# Nanobody mutations against a bacterial anti-sigma factor antagonist

The target is a bacterial anti-sigma factor antagonist.

Target sequence: MKVELIDHDGVIVVSPSGEIDMYSSPELRKQLLSLIKKKTSPIIVALRDVSYIDSSGIATFVEALKRMMPYKGKLKITEIPESIMKIFNFSKLDKVFEMYETIDDAIKS

Starting nanobody, numbered sequentially: QVQLQESGGGLVQAGGSLRLSCAVSGSTIIGNIIGWYRQAPGKQREFVASIESENVIAYRDSVKGRFTISRDNAKNTVYLQMNSLKPEDTAVYYCNAKIRVGPGSDDRIDYWGQGTQVTVSS

Every structure and binding effect described here is a computed prediction, not a measurement.

Round 1. The binder mutations A to Y at position 58 and Y to N at position 59 are predicted to underperform the starting design by a wide margin. In CDR2, Y58 keeps alanine's contact with target L5 and adds a hydrogen bond to target Q31, while binder E52 loses its own bond to Q31. N59 hydrogen-bonds to target E4, where tyrosine had packed. The new polar contacts may not repay what they displace, though neither mutation can be blamed alone.

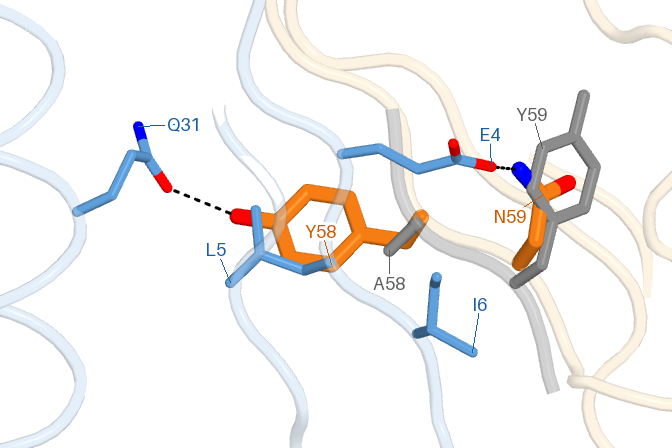
Y to N at position 59 and A to Y at position 58 near target E4, L5, I6 and Q31, with old side chains gray, new ones orange and target residues blue. Here and below, any dashes link polar atoms that lie close in one sampled model; the description keeps to bonds found in a majority of the models.

Round 2. Predicted affinity for the variant with N to Y at position 55 and A to M at position 58 goes down. Y55, like asparagine, rests against target K2 and makes a backbone hydrogen bond with target V3. M58 reaches target D7 as well as L5. The contacts do not explain the loss, although extra bulk at 58 is common to both rounds so far. The starting design stays.

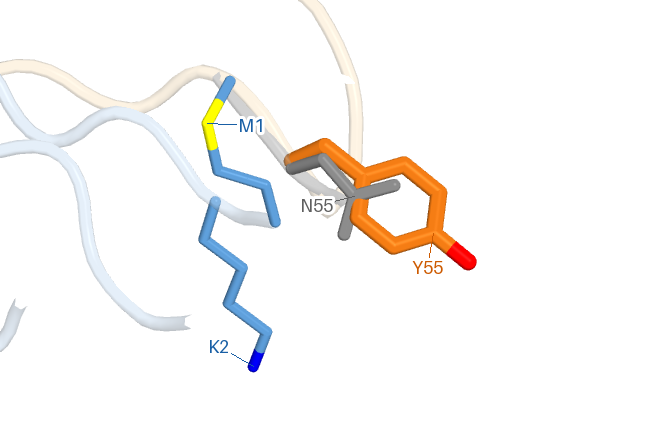
N to Y at position 55, with target M1 and K2.

Round 3. Within the binder, changing G to N at position 31 and Y to L at position 59 increases predicted affinity. Position 31, in CDR1, has no lasting target contact before or after. L59 keeps the backbone hydrogen bonds to target L5 and D7, but its side chain lies against target I6 instead of E4, a reasonable hydrophobic pairing. Binder I57 picks up packing against E4 as binder K64 gives it up. The credit cannot be divided, and both mutations carry forward.

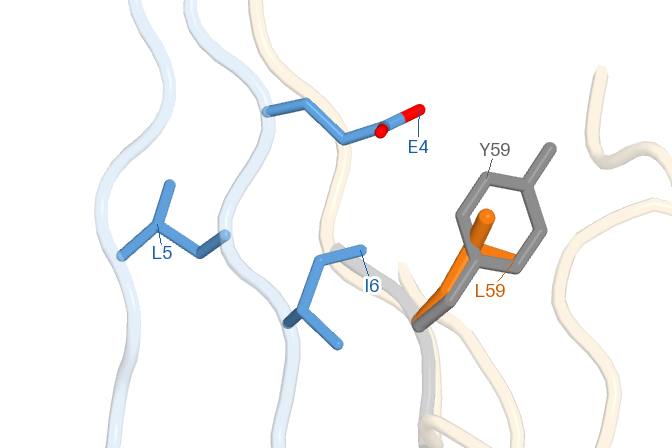
Y to L at position 59, with target E4, L5 and I6.

Round 4. The pair I to W at position 57 and L to I at position 59 is predicted to outperform the best design so far. W57 retains the backbone bonds to target V3 and L5, extends its packing from target E4 to K2, and hydrogen-bonds to E4. An indole suits such a site, since it can cover the aliphatic stems of charged side chains while donating a hydrogen bond. I59 packs against E4 instead of I6, and binder framework residue F47 now meets target D7. Both mutations are kept.

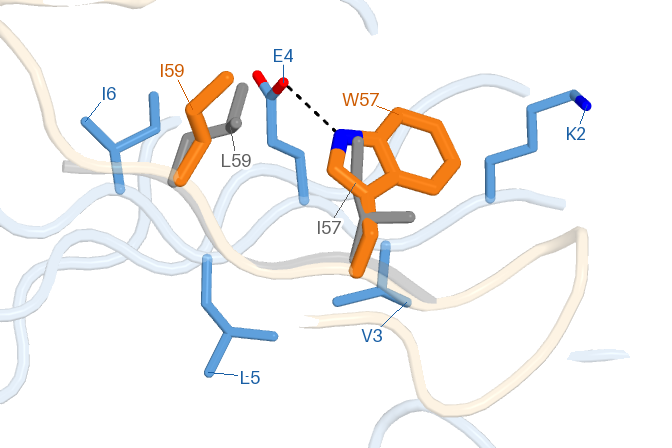
I to W at position 57 and L to I at position 59, with target K2 through I6.

Round 5. Predicted affinity for the variant with V to P at position 56 and A to T at position 58 drops sharply. V56 had sat against target helix residues E27 and Q31, and A58 against target strand residue L5. The variant cannot be placed reliably on the target. Proline's constrained backbone or threonine's branching could disturb the way CDR2 pairs with that strand.

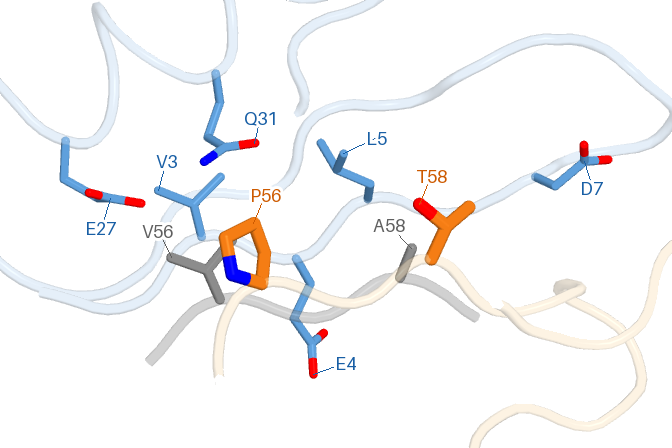
V to P at position 56 and A to T at position 58, with target V3, L5, E27 and Q31.

Round 6. Changing V to L at position 56 decreases the binder's predicted affinity. Leucine still touches target Q31 but trades E27 for V3. Binder E52, also in CDR2, moves away from the like charge of target E27, yet loses its salt bridge to target K30 and its hydrogen bond to Q31. The longer side chain seems to upset the fit against the helix, so valine stays.

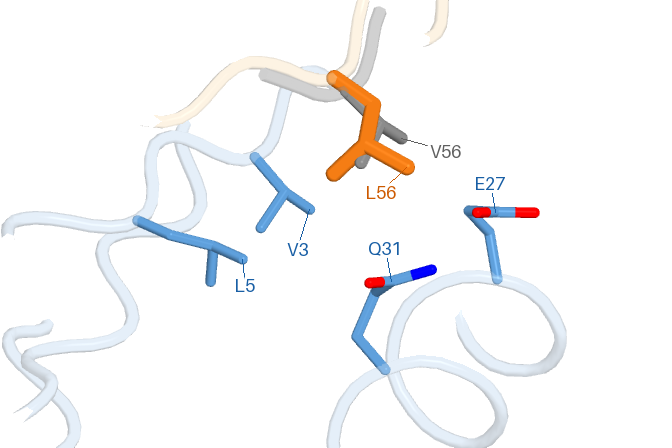
V to L at position 56, with target V3, L5, E27 and Q31.

Round 7. The pair I to L at position 59 and D to T at position 106 is predicted to roughly match the best design so far. L59 shifts from target E4 back to I6, with its backbone bonds intact. Position 106, in CDR3, only grazes target K37 with either side chain. Unless the effects cancel, leucine and isoleucine serve similarly at 59, which points to tryptophan as the likelier source of the round 4 gain. Neither mutation is adopted.

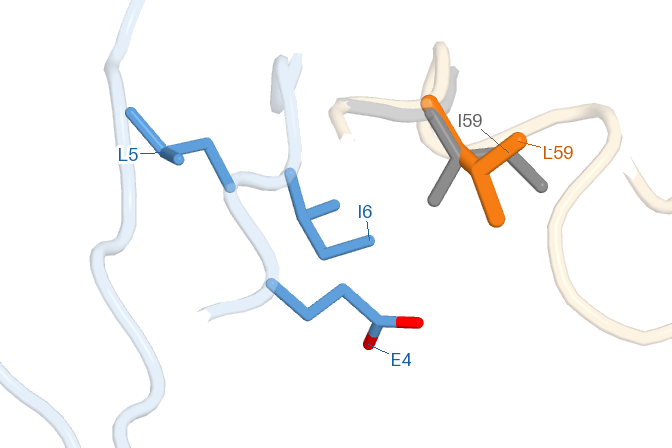
I to L at position 59, with target E4, L5 and I6.

Round 8. Predicted affinity for the variant with E to D at position 54 and I to K at position 59 falls steeply. Binder E54 had no persistent target contact, whereas I59 lay against target E4 within the paired strand. Lysine might seem a good partner for that glutamate, but no dependable binding mode emerges. Losing a compact hydrophobic side chain is a plausible cause, though D54 could also alter the loop.

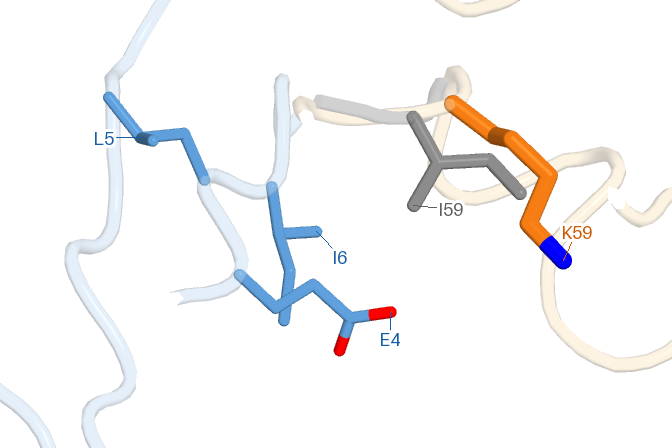
I to K at position 59, overlaid on the earlier design's pose, with target E4, L5 and I6.

Round 9. Within the binder, the E to D change at position 52 greatly decreases predicted affinity. Glutamate had reached target K30 and Q31. Aspartate, a methylene shorter, instead hydrogen-bonds to target S34 and forms a salt bridge with target K38 in a shifted pose. Binder I33 and E54 gain contacts, but binder N55 leaves target K2 and V3, and binder V56 leaves target E27. The charge is unchanged, so reach appears to matter here.

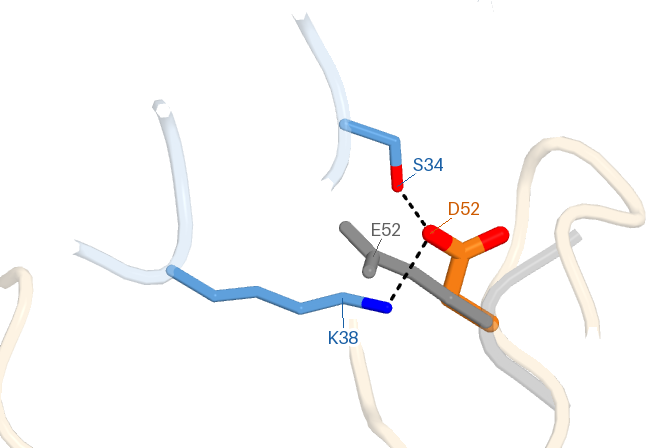
E to D at position 52, with the old binder overlaid on the new pose, beside target S34 and K38.

Round 10. The mutation V to H at position 56 is predicted to fall far short of the best design so far. Valine's packing against target E27 and Q31 gives way to a complex that cannot be modelled with confidence. Histidine could in principle hydrogen-bond with either residue, but its ring is probably a poor fit for a space that already disfavors leucine.

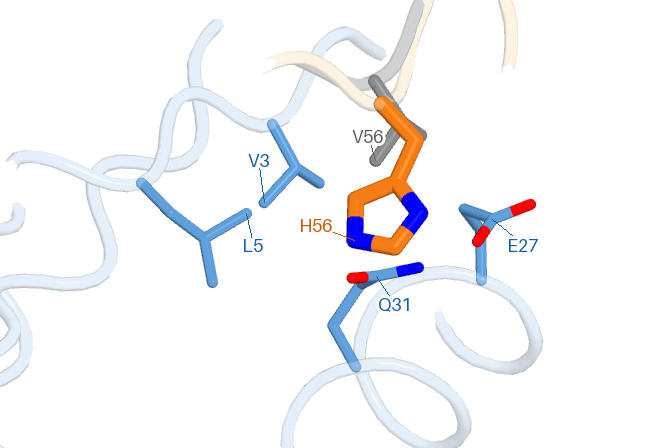
V to H at position 56, overlaid on the earlier design's pose, with target V3, L5, E27 and Q31.

Round 11. Predicted affinity for the variant with V to R at position 56 and I to L at position 59 goes down a long way. No trustworthy pose replaces the contacts of V56 with the target helix and I59 with the target strand. L59 is tolerated in rounds 3 and 7, making arginine the likely cause. Any attraction to target E27 apparently fails to offset its size.

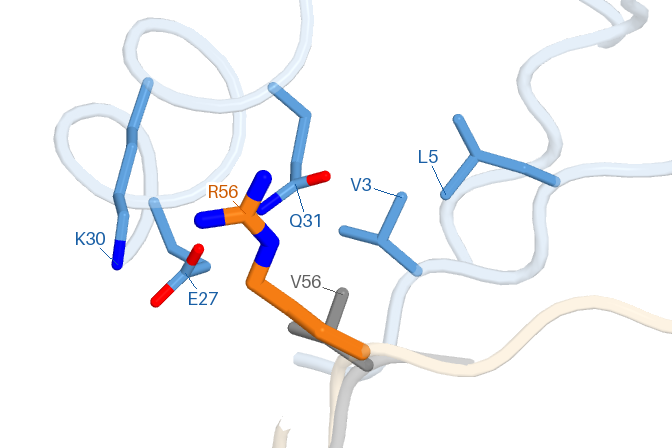
V to R at position 56, overlaid on the earlier design's pose, with target V3, L5, E27, K30 and Q31.

Round 12. Changing W to L at position 57 lowers the binder's predicted affinity. The backbone bonds to target V3 and L5 survive, but the packing against target K2 and E4 and the hydrogen bond to E4 disappear. This isolates tryptophan's contribution and suggests that its side chain adds something beyond strand pairing.

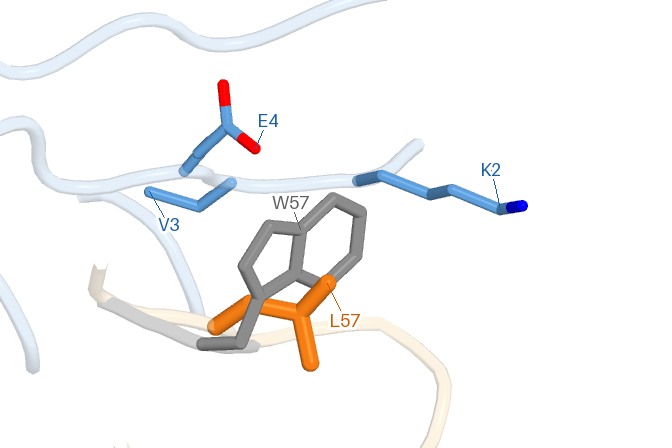
W to L at position 57, with target K2, V3 and E4.

Round 13. The mutation A to P at position 58 is predicted to underperform the best design so far by a large margin. Alanine had rested against target L5, and with proline the binding mode becomes uncertain. Position 58 lies between binder residues 57 and 59, which both bond to the target's backbone. Proline lacks an amide hydrogen and fits poorly within a β-strand, so it probably distorts this segment.

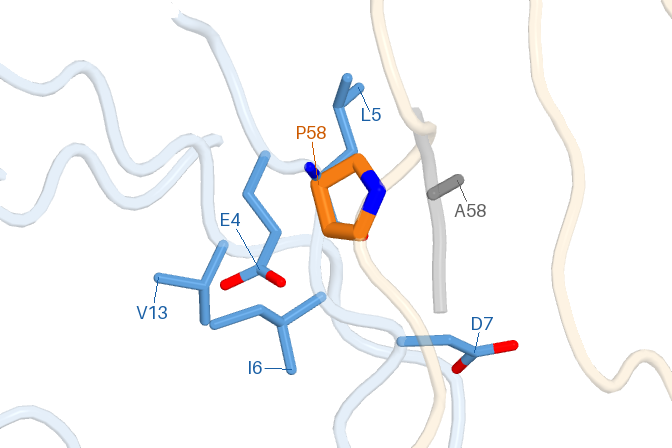
A to P at position 58, overlaid on the earlier design's pose, with target E4, L5, I6, D7 and V13.

Round 14. Predicted affinity for the variant with E to Q at position 52 and V to P at position 56 is much lower. Both original residues faced the target helix, and the variant finds no convincing placement. Glutamine keeps glutamate's length but cannot form the salt bridge to target K30. However, P56 also features in the large loss of round 5, so the cost of removing the charge remains unknown.

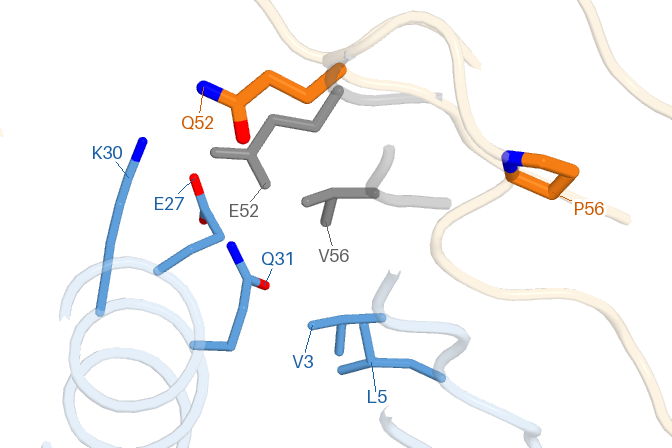
E to Q at position 52 and V to P at position 56, overlaid on the earlier design's pose, with target V3, L5, E27, K30 and Q31.

Round 15. Within the binder, the K to E change at position 98 increases predicted affinity. Neither residue at this CDR3 position makes a stable target contact, so direct interactions do not explain the gain. The charge reversal might suit target K30 and K37 at a distance, or change how CDR3 sits. E98 carries forward.

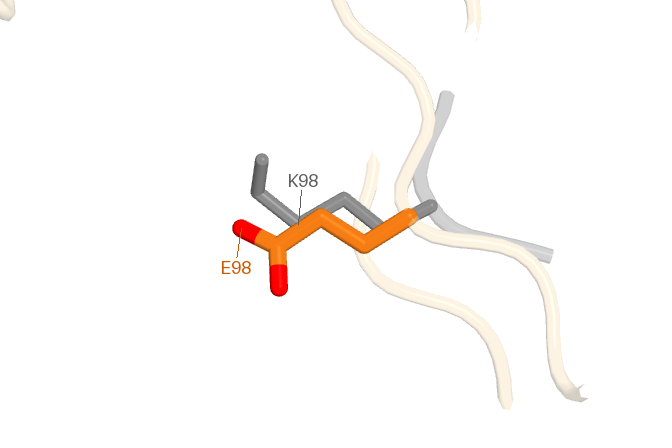
K to E at position 98, with no target residue close enough to be drawn.

Round 16. The mutation W to I at position 57 is predicted to do worse than the best design so far. Isoleucine preserves the backbone bonds and some packing against target E4, but loses target K2 and the hydrogen bond to E4. As with leucine, hydrophobicity alone seems unable to replace the indole's breadth and donor group.

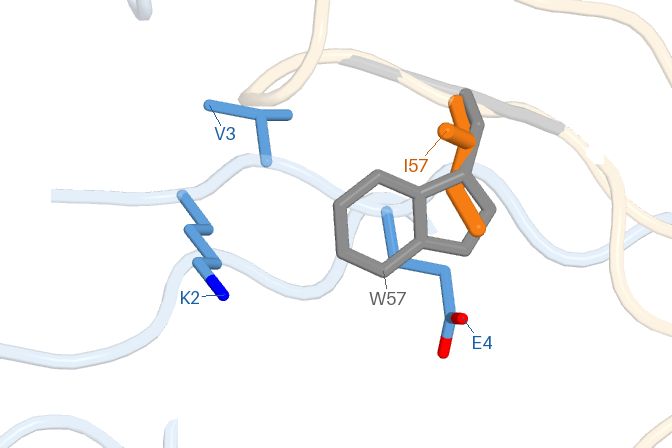
W to I at position 57, with target K2, V3 and E4.

Round 17. Predicted affinity for the variant with N to Y at position 32 goes down. This CDR1 position has no consistent target contact in either form. In CDR3, binder D107 loses a salt bridge it has by now formed with target K37, and binder R100 moves away from the like charge of target K30. The bulky ring may act indirectly by repositioning CDR3, and N32 stays.

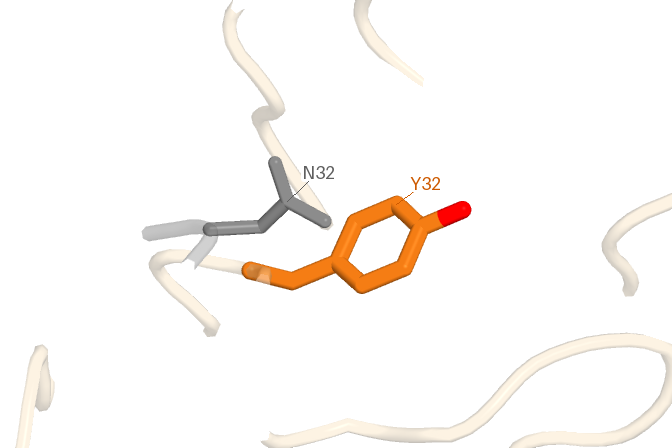
N to Y at position 32, with no target residue close enough to be drawn.

Round 18. Changing N to Q at position 55 leaves the binder's predicted affinity about the same. Glutamine reproduces the packing against target K2 and the backbone bond with target V3. Binder D107 again loses its salt bridge to target K37, which suggests that this bridge alone does not account for round 17. N55 is retained.

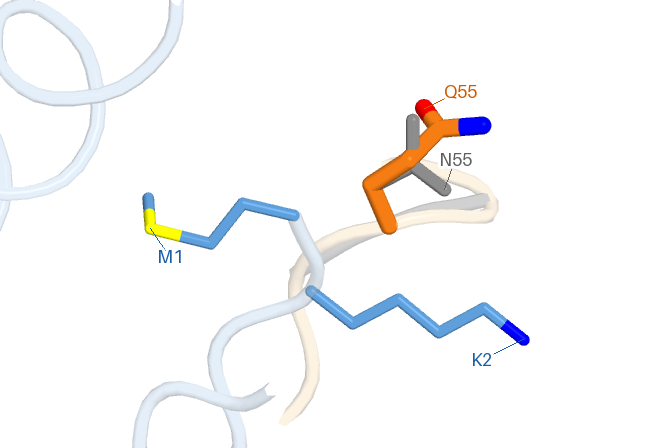
N to Q at position 55, with target M1 and K2.

The best design overall comes from round 15 and carries N31, W57, I59 and E98. Its interface is modelled with confidence, and it is predicted to bind far better than the starting design.

Final sequence: QVQLQESGGGLVQAGGSLRLSCAVSGSTIINNIIGWYRQAPGKQREFVASIESENVWAIRDSVKGRFTISRDNAKNTVYLQMNSLKPEDTAVYYCNAEIRVGPGSDDRIDYWGQGTQVTVSS

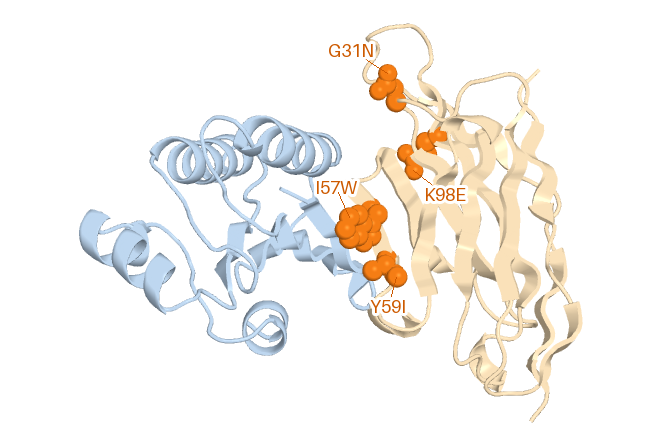
The whole final complex, with the target pale blue, the binder pale orange and side chains that differ from the start as orange spheres.

For this target, the predictions favor a binder whose CDR2 pairs with the N-terminal strand. Binder positions 55, 57, 59 and 61 supply backbone hydrogen bonds to target V3, L5 and D7. Along that strand, they favor tryptophan at 57 over target K2 and E4, alanine at 58 against target L5, isoleucine or leucine at 59, and either asparagine or glutamine at 55. The framework adds F47 against target D7, D61 against target I6 and H8, and K64 in a salt bridge with target E4, though none of these is tested by mutation.

Facing the target helix, the predictions favor a compact valine at binder position 56 and a glutamate at 52 long enough to reach target K30 and Q31. Away from direct contact, they prefer glutamate to lysine at 98. They argue against proline in the paired segment, larger residues at 56, a shorter acid at 52, aliphatic replacements at 57 and tyrosine at 32. Bulk at 58 and polar or charged residues at 59 also look unfavorable, although that evidence comes only from paired mutations.